A protein surface that mixes charged and nonpolar side chains poses a double problem: a binder must cover the greasy patches while finding partners for the polar groups it takes away from water. The target here, a HIT domain-containing protein, presents such a surface across its helices and neighboring loops.

Target sequence: MFELHSALERDCQRVGQLPLCDVLLMDERHYPWLILVPRVAGAKELIDLSASDERQFWQESRWASEVLQAIHQPDKLNVAALGNMVPQLHIHHIARFTTDAAWPKPVWGAVPAKAYDAGVLVQEASVVADHFAQRCSDFVSALL

Starting sequence of the 71-residue minibinder: NNEERREIKRRLLRQFFPVYRQIDAIEYKLKKLEEDGDDDDDDEKKIELTIKLAILRAIKAAIKEMYEAAQ

This is the structural model for those sequences.
Amino acid sequence: MFELHSALERDCQRVGQLPLCDVLLMDERHYPWLILVPRVAGAKELIDLSASDERQFWQESRWASEVLQAIHQPDKLNVAALGNMVPQLHIHHIARFTTDAAWPKPVWGAVPAKAYDAGVLVQEASVVADHFAQRCSDFVSALL
Amino acid sequence: NNEERREIKRRLLRQFFPVYRQIDAIEYKLKKLEEDGDDDDDDEKKIELTIKLAILRAIKAAIKEMYEAAQ
């Protein structure tokens, strides 16, 4: 029933599963970039979630923000639900630095995309997974 | 032991990712300064960034060596 959109599968490393959301790490090394995908079939907007799922989403969004802060100590977080190209509901959580390649602009369209070096994406995903596991006992890691 | 080895690797990765990203950010800034042409203020900034880049590249290599040794 629920199936992760092929573009998200292609462009991201799976980190694991929270009670509501799949946790993805974007293969874009300019910024630490998590994506939460509520496992609700057909959802395109946050308002498509039931009241209880929406409350759960905001808890999980809080954890994603805390994880980025703990690992990276960013100057700011950007949280956005931009879905014109991929209509499946997904919520970006991006650690931003005054020194990053796009600052102060949004990351979309700012600089050419740059993939992680081989094996490094999975290594960062493992660090992210450890921090989620510390915050949520129900977190299921996608990593070995 | 395995727990100690995992903790060492975890701490090395926490040091690695800030360095990894700082290198990218500096490389991008240097590329933009070279594209925008010469300015006296730009020349001073280019020297500063070039030195920082060399230092960060050395740190990145050292962290990588230590991580591989902890395998």

Every gain, loss or lack of change described here is a computational estimate, as is every structure, and none has been measured.

The binder starts out engaging the target through its first helix. Its Leu13 and Phe17 lie against the target helix spanning Val120 to Val127, its Arg10, Tyr20, Arg21 and Asp24 make polar contacts, and its Tyr28 rests on target Val111. Each trial edits the best binder so far, called the reference.

Trial 1 makes the edit R21E. Binder Arg21 forms a salt bridge with target Glu124, lies against Pro32, and hydrogen-bonds to Tyr116 and the backbone of Arg29. Against the reference, R21E is predicted to bind far more weakly. The variant cannot be placed reliably on the target. A carboxylate cannot donate arginine's hydrogen bonds and would probably repel Glu124, and the reference stands.

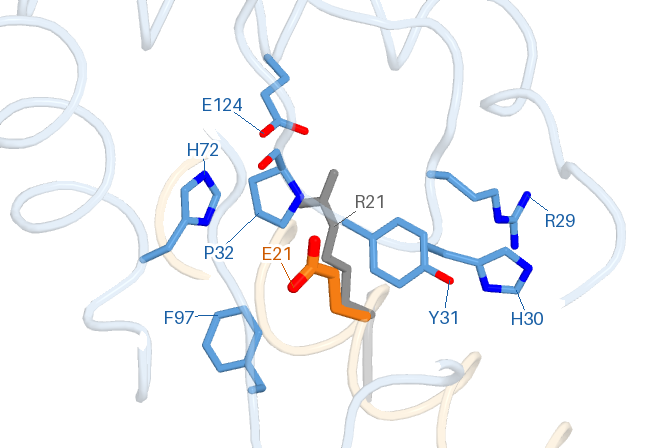
R21E laid onto the earlier design's pose, with the old side chain gray, the new one orange, and target residues including Arg29, Pro32 and Glu124 blue. Each close-up shows one of several predicted models, with close polar atoms joined by dashes; the text counts only contacts that most of the models share.

Trial 2, Y28W, enlarges the aromatic side chain that rests on target Val111. The Y28W variant gains predicted affinity and becomes the reference. Trp28 covers both Val111 and Pro112, suggesting that the broader ring suits this nonpolar loop. Elsewhere, binder Arg21 picks up target His30 and binder Ala25 picks up target Asp100, while binder Phe17 leaves target Gln123, so the benefit may not be purely local.

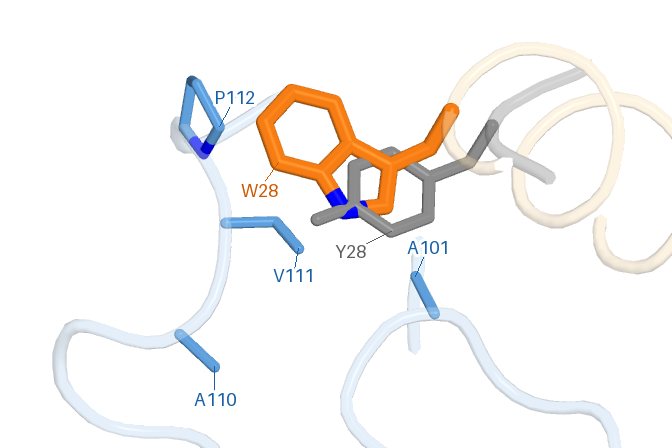
Y28W beside target Ala101, Ala110, Val111 and Pro112.

Trial 3, L13F, replaces a leucine that now lies against target Gln123 and Val127. Carrying L13F, the binder forms a modelled interaction that roughly matches that of the reference. The ring keeps Gln123 but loses Val127, so its extra bulk apparently buys no better fit. The edit is set aside.

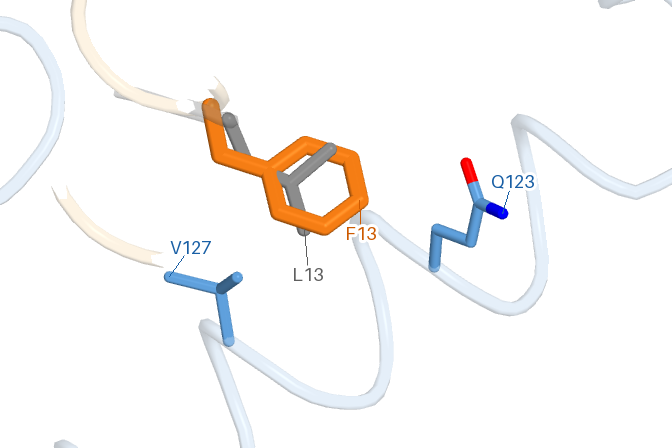
L13F beside target Gln123 and Val127.

Trial 4, R14I, changes an arginine that only grazes target Ile71. For this edit, the binding prediction is much improved, and the variant becomes the reference. Ile14 settles against target Val127, while binder Phe17 trades target Val120 for His72. A compact, branched hydrocarbon plausibly suits the valine surface better than a long, charged side chain does.

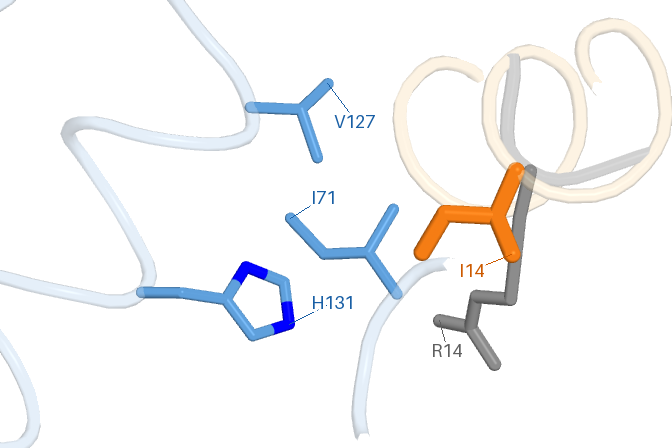
R14I with target Ile71, Val127 and His131.

Trial 5, F17K, replaces the ring lying against target His72 and Glu124. Compared with the reference, F17K is computed to be far weaker, and no dependable bound arrangement emerges. Although lysine might seem a natural partner for glutamate, the position probably needs nonpolar bulk, and a new positive charge would also sit one helical turn from binder Arg21.

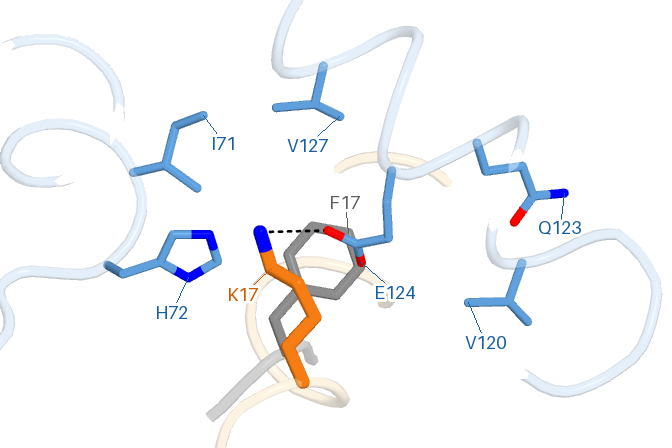
F17K among target residues including His72, Glu124 and Val127.

Trial 6 combines L13F+F17L. Binder Leu13 touches target Gln123 and Val127, and binder Phe17 touches target His72 and Glu124. The double variant gains predicted affinity and is the new reference. Phe13 now spreads over Val120, Gln123, Glu124 and Val127, while Leu17 retains Glu124. The smaller residue at 17 may make room for the ring one turn away. However, F17L is not tested alone, and Ile14 has arrived since trial 3, so neither edit can take the credit separately.

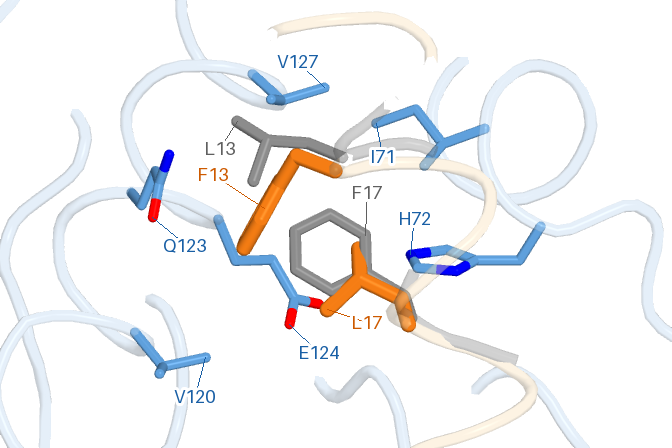
L13F+F17L with target residues including Val120, Gln123, Glu124 and Val127.

Trial 7 is R21Q+K29I. Binder Arg21 has its original polar partners and lies along target His30, Tyr31 and Pro32, while binder Lys29 hydrogen-bonds to the backbone of target Thr99. With both edits, the binder's expected interaction is far weaker than that of the reference. Its position on the target is uncertain. Glutamine lacks arginine's charge and reach, and isoleucine's side chain cannot hydrogen-bond, so either change could contribute.

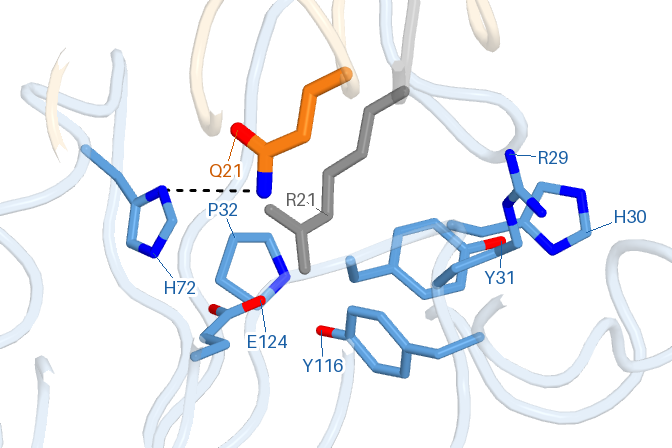
R21Q with target residues including Arg29, Pro32, Tyr116 and Glu124.

Trial 8, R21M, changes only the arginine that links target Glu124 and Tyr116 to the Arg29 loop. The prediction is greatly weakened binding relative to the reference. Met21 fits against target Pro32, His72 and Tyr116, and binder Leu17, Asp24 and Trp28 add contacts, but the salt bridge and hydrogen bonds of position 21 are gone. Nonpolar packing seems unable to replace them.

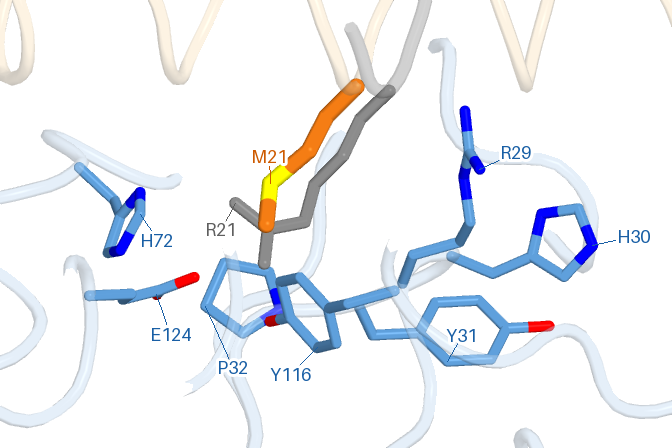
R21M with target residues including Pro32, His72, Tyr116 and Glu124.

Trial 9, F16W, enlarges a ring that just brushes target Val120. Set against the reference, F16W is about equivalent in predicted binding. Trp16 makes fuller contact with Val120, but binder Tyr20 loses its packing against target Tyr116. The effects may cancel, and Phe16 stays.

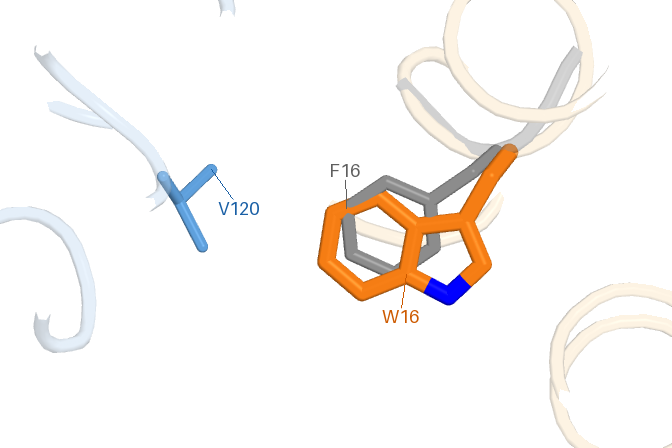
F16W beside target Val120.

Trial 10, P18H, replaces a proline in the first helix that has no consistent target contact. The P18H variant keeps about the same computed affinity and is not adopted. His18 skims target Ile71, His72 and Gln73. Binder Ile14 and Phe16 gain contact with target Ile71 and Val120, respectively, while binder Tyr20 slips from target Tyr116. Removing a proline often steadies a helix, but no net benefit appears here.

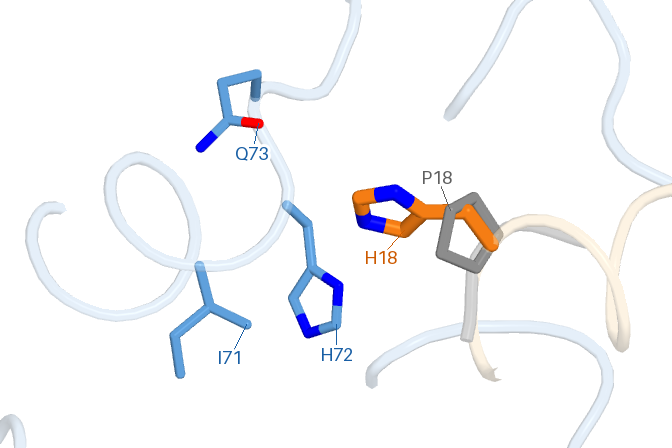
P18H beside target Ile71, His72 and Gln73.

Trial 11 is F13Q+E27D. Binder Phe13 covers the target helix from Val120 to Val127, whereas binder Glu27 scarcely reaches target Lys114. Carrying this pair, the binder forms a far weaker modelled interaction than the reference does. Gln13 only grazes Gln123 and Val127, and Asp27 has no lasting contact, although binder Phe16 gains target Val120. Loss of the ring's broad packing is the likelier cause, but the edits are not separated.

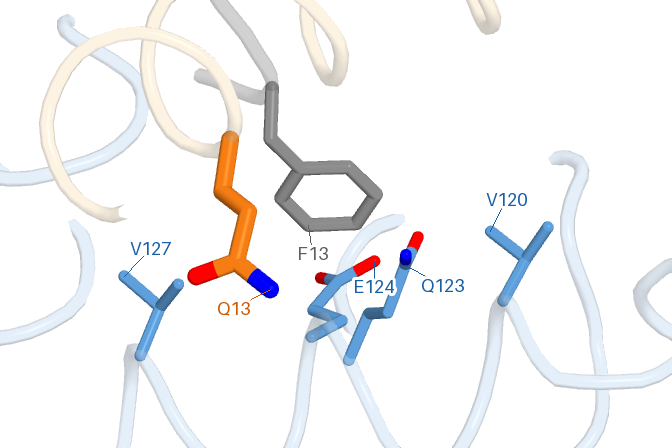
F13Q with target Val120, Gln123, Glu124 and Val127.

Trial 12, W28Y, restores the starting residue where tryptophan covers target Val111 and Pro112. Predicted binding is essentially unchanged, so Trp28 stays. Tyrosine now reaches both target residues, where originally it rested on Val111 alone. This may explain why tryptophan's advantage in trial 2 is not seen in the present background.

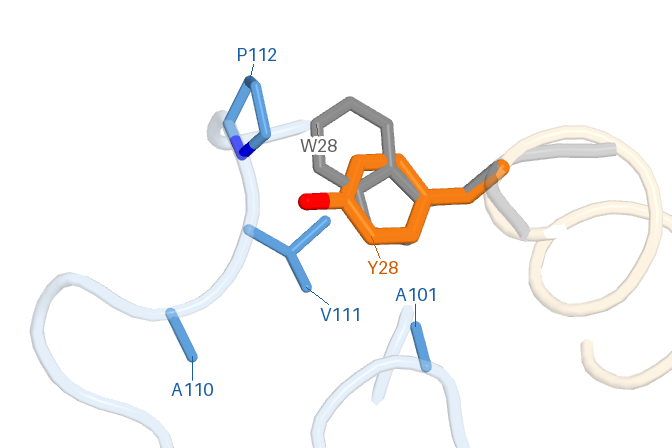
W28Y beside target Ala101, Ala110, Val111 and Pro112.

Trial 13, Q22K, alters a glutamine in glancing contact with target Thr99. Q22K and the reference are computed to bind about equally. Lys22 finds no stable partner on the target, which suggests a peripheral position, and the edit is not kept.

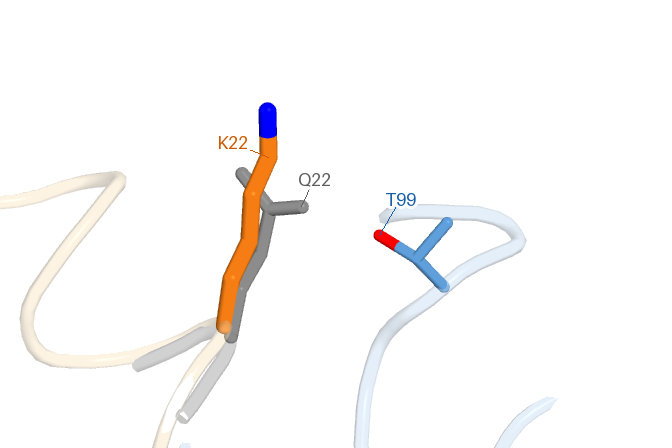
Q22K near target Thr99.

Trial 14 is R21A+A25Q. Binder Arg21 pairs with target Glu124 amid its other contacts, and binder Ala25 sits against target Asp100 and Ala101. The variant loses a great deal of predicted affinity and has no trustworthy bound geometry. Removing the arginine could account for this, as the other edits at 21 suggest, though glutamine might also crowd the target loop.

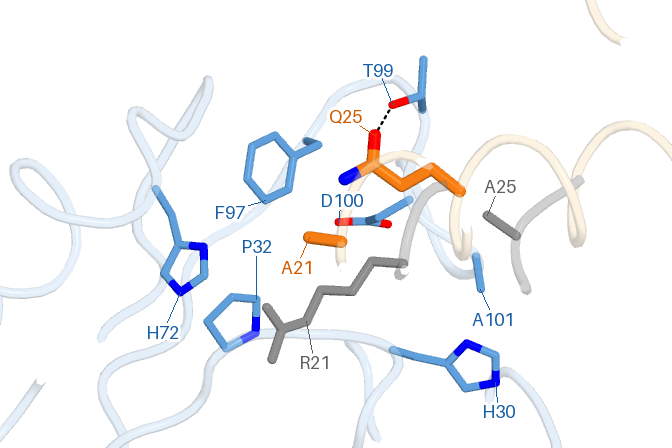
R21A+A25Q with target residues including His30, Pro32, Asp100 and Ala101.

Trial 15 is R10Y. Binder Arg10, paired with target Asp130 in the starting design, now only brushes target His131. With R10Y, the binder's expected interaction about matches that of the reference, and Arg10 remains. Tyr10 lies against target Val127 and hydrogen-bonds to His131. These added contacts leave the neutral outcome unexplained.

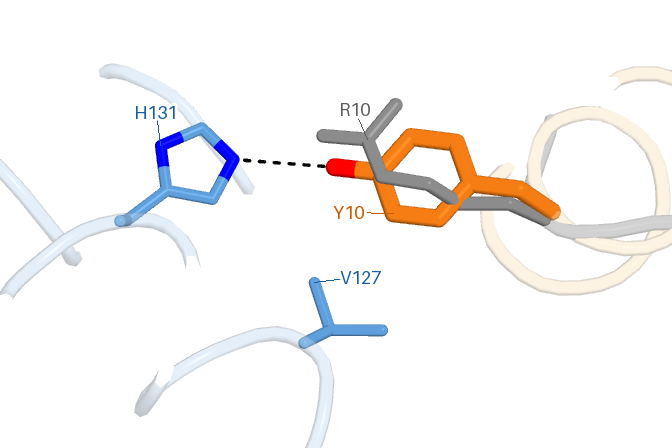
R10Y beside target Val127 and His131.

Trial 16, R21M+K29Q, changes the binder's salt-bridge partner for target Glu124 and its hydrogen-bond donor to target Thr99. The computed result is binding much weakened relative to the reference. Binder Gln29 bonds to the backbones of target Thr99 and Asp100, and binder Met21 nestles against target Arg29, Tyr31, Pro32 and Tyr116. Binder Asp24 and Trp28 also add packing. As in trial 8, the missing polar network of Arg21 probably outweighs such additions.

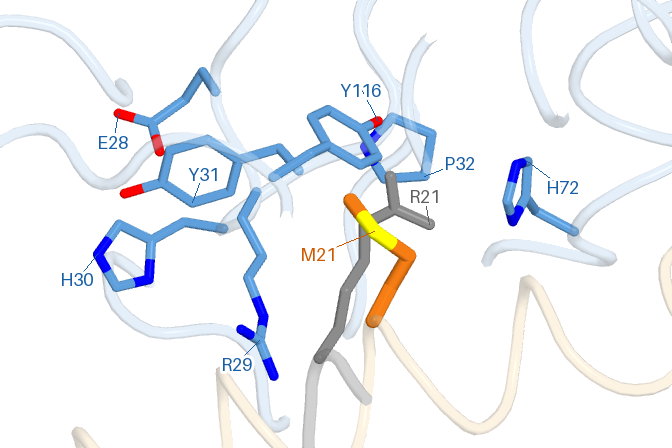
R21M with target residues including Arg29, Tyr31, Pro32 and Tyr116.

Trial 17 is Q22E+K52R. Binder Gln22, on the first helix, and Lys52, on the second, each lightly touch target Thr99. Versus the reference, the pair is about equivalent in predicted binding and is not retained. Glu22 rests more fully on Thr99, while Arg52 makes no persistent contact, consistent with a tolerant edge of the interface.

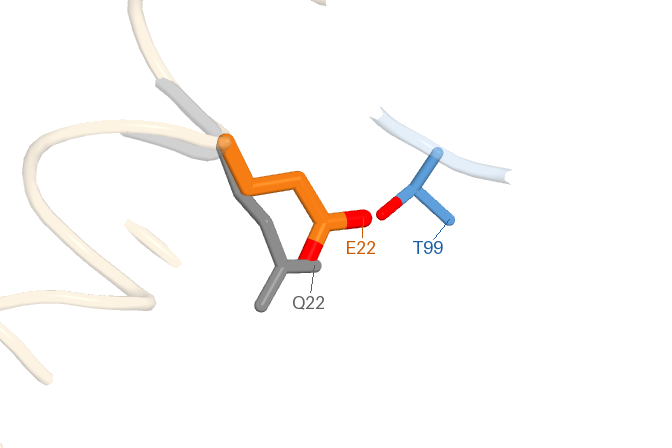
Q22E near target Thr99.

The best design overall is the reference established in trial 6. It carries L13F+R14I+F17L+Y28W, has a confidently modelled interface, and is predicted to bind far more strongly than the starting design.

Final sequence: NNEERREIKRRLFIQFLPVYRQIDAIEWKLKKLEEDGDDDDDDEKKIELTIKLAILRAIKAAIKEMYEAAQ

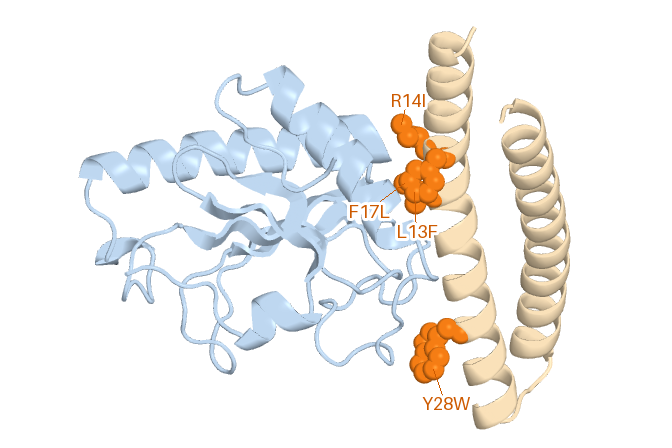
The final complex, with the target pale blue, the binder pale orange, and side chains that differ from the start shown as orange spheres.

For this target, the predictions favor a binder helix with a polar center flanked by nonpolar packing. At the center, binder Arg21 joins target Glu124, Tyr116 and the backbone of Arg29, and every variant lacking it fares far worse. Beside it, binder Tyr20 hydrogen-bonds to target Arg29 and Asp117, and binder Asp24 pairs with target Arg29 and Lys114, although neither is tested by an edit. Binder Ala25, Lys29 and Tyr67, the last bonding to target Gln123 from the second helix, add contacts whose separate worth is unknown.

On one flank, the target helix bearing Val127 is best matched by hydrophobic binder residues: isoleucine at 14, with phenylalanine at 13 and leucine at 17 as a combination. On the other, target Val111 and Pro112 accept an aromatic ring at binder position 28, with tryptophan and tyrosine about equal in the final background. The edits tried at binder positions 10, 16, 18, 22 and 52 offer little. The predictions argue against lysine at 17, probably against a polar residue at 13, and above all against giving up the charge and hydrogen bonds of Arg21, even in exchange for new packing.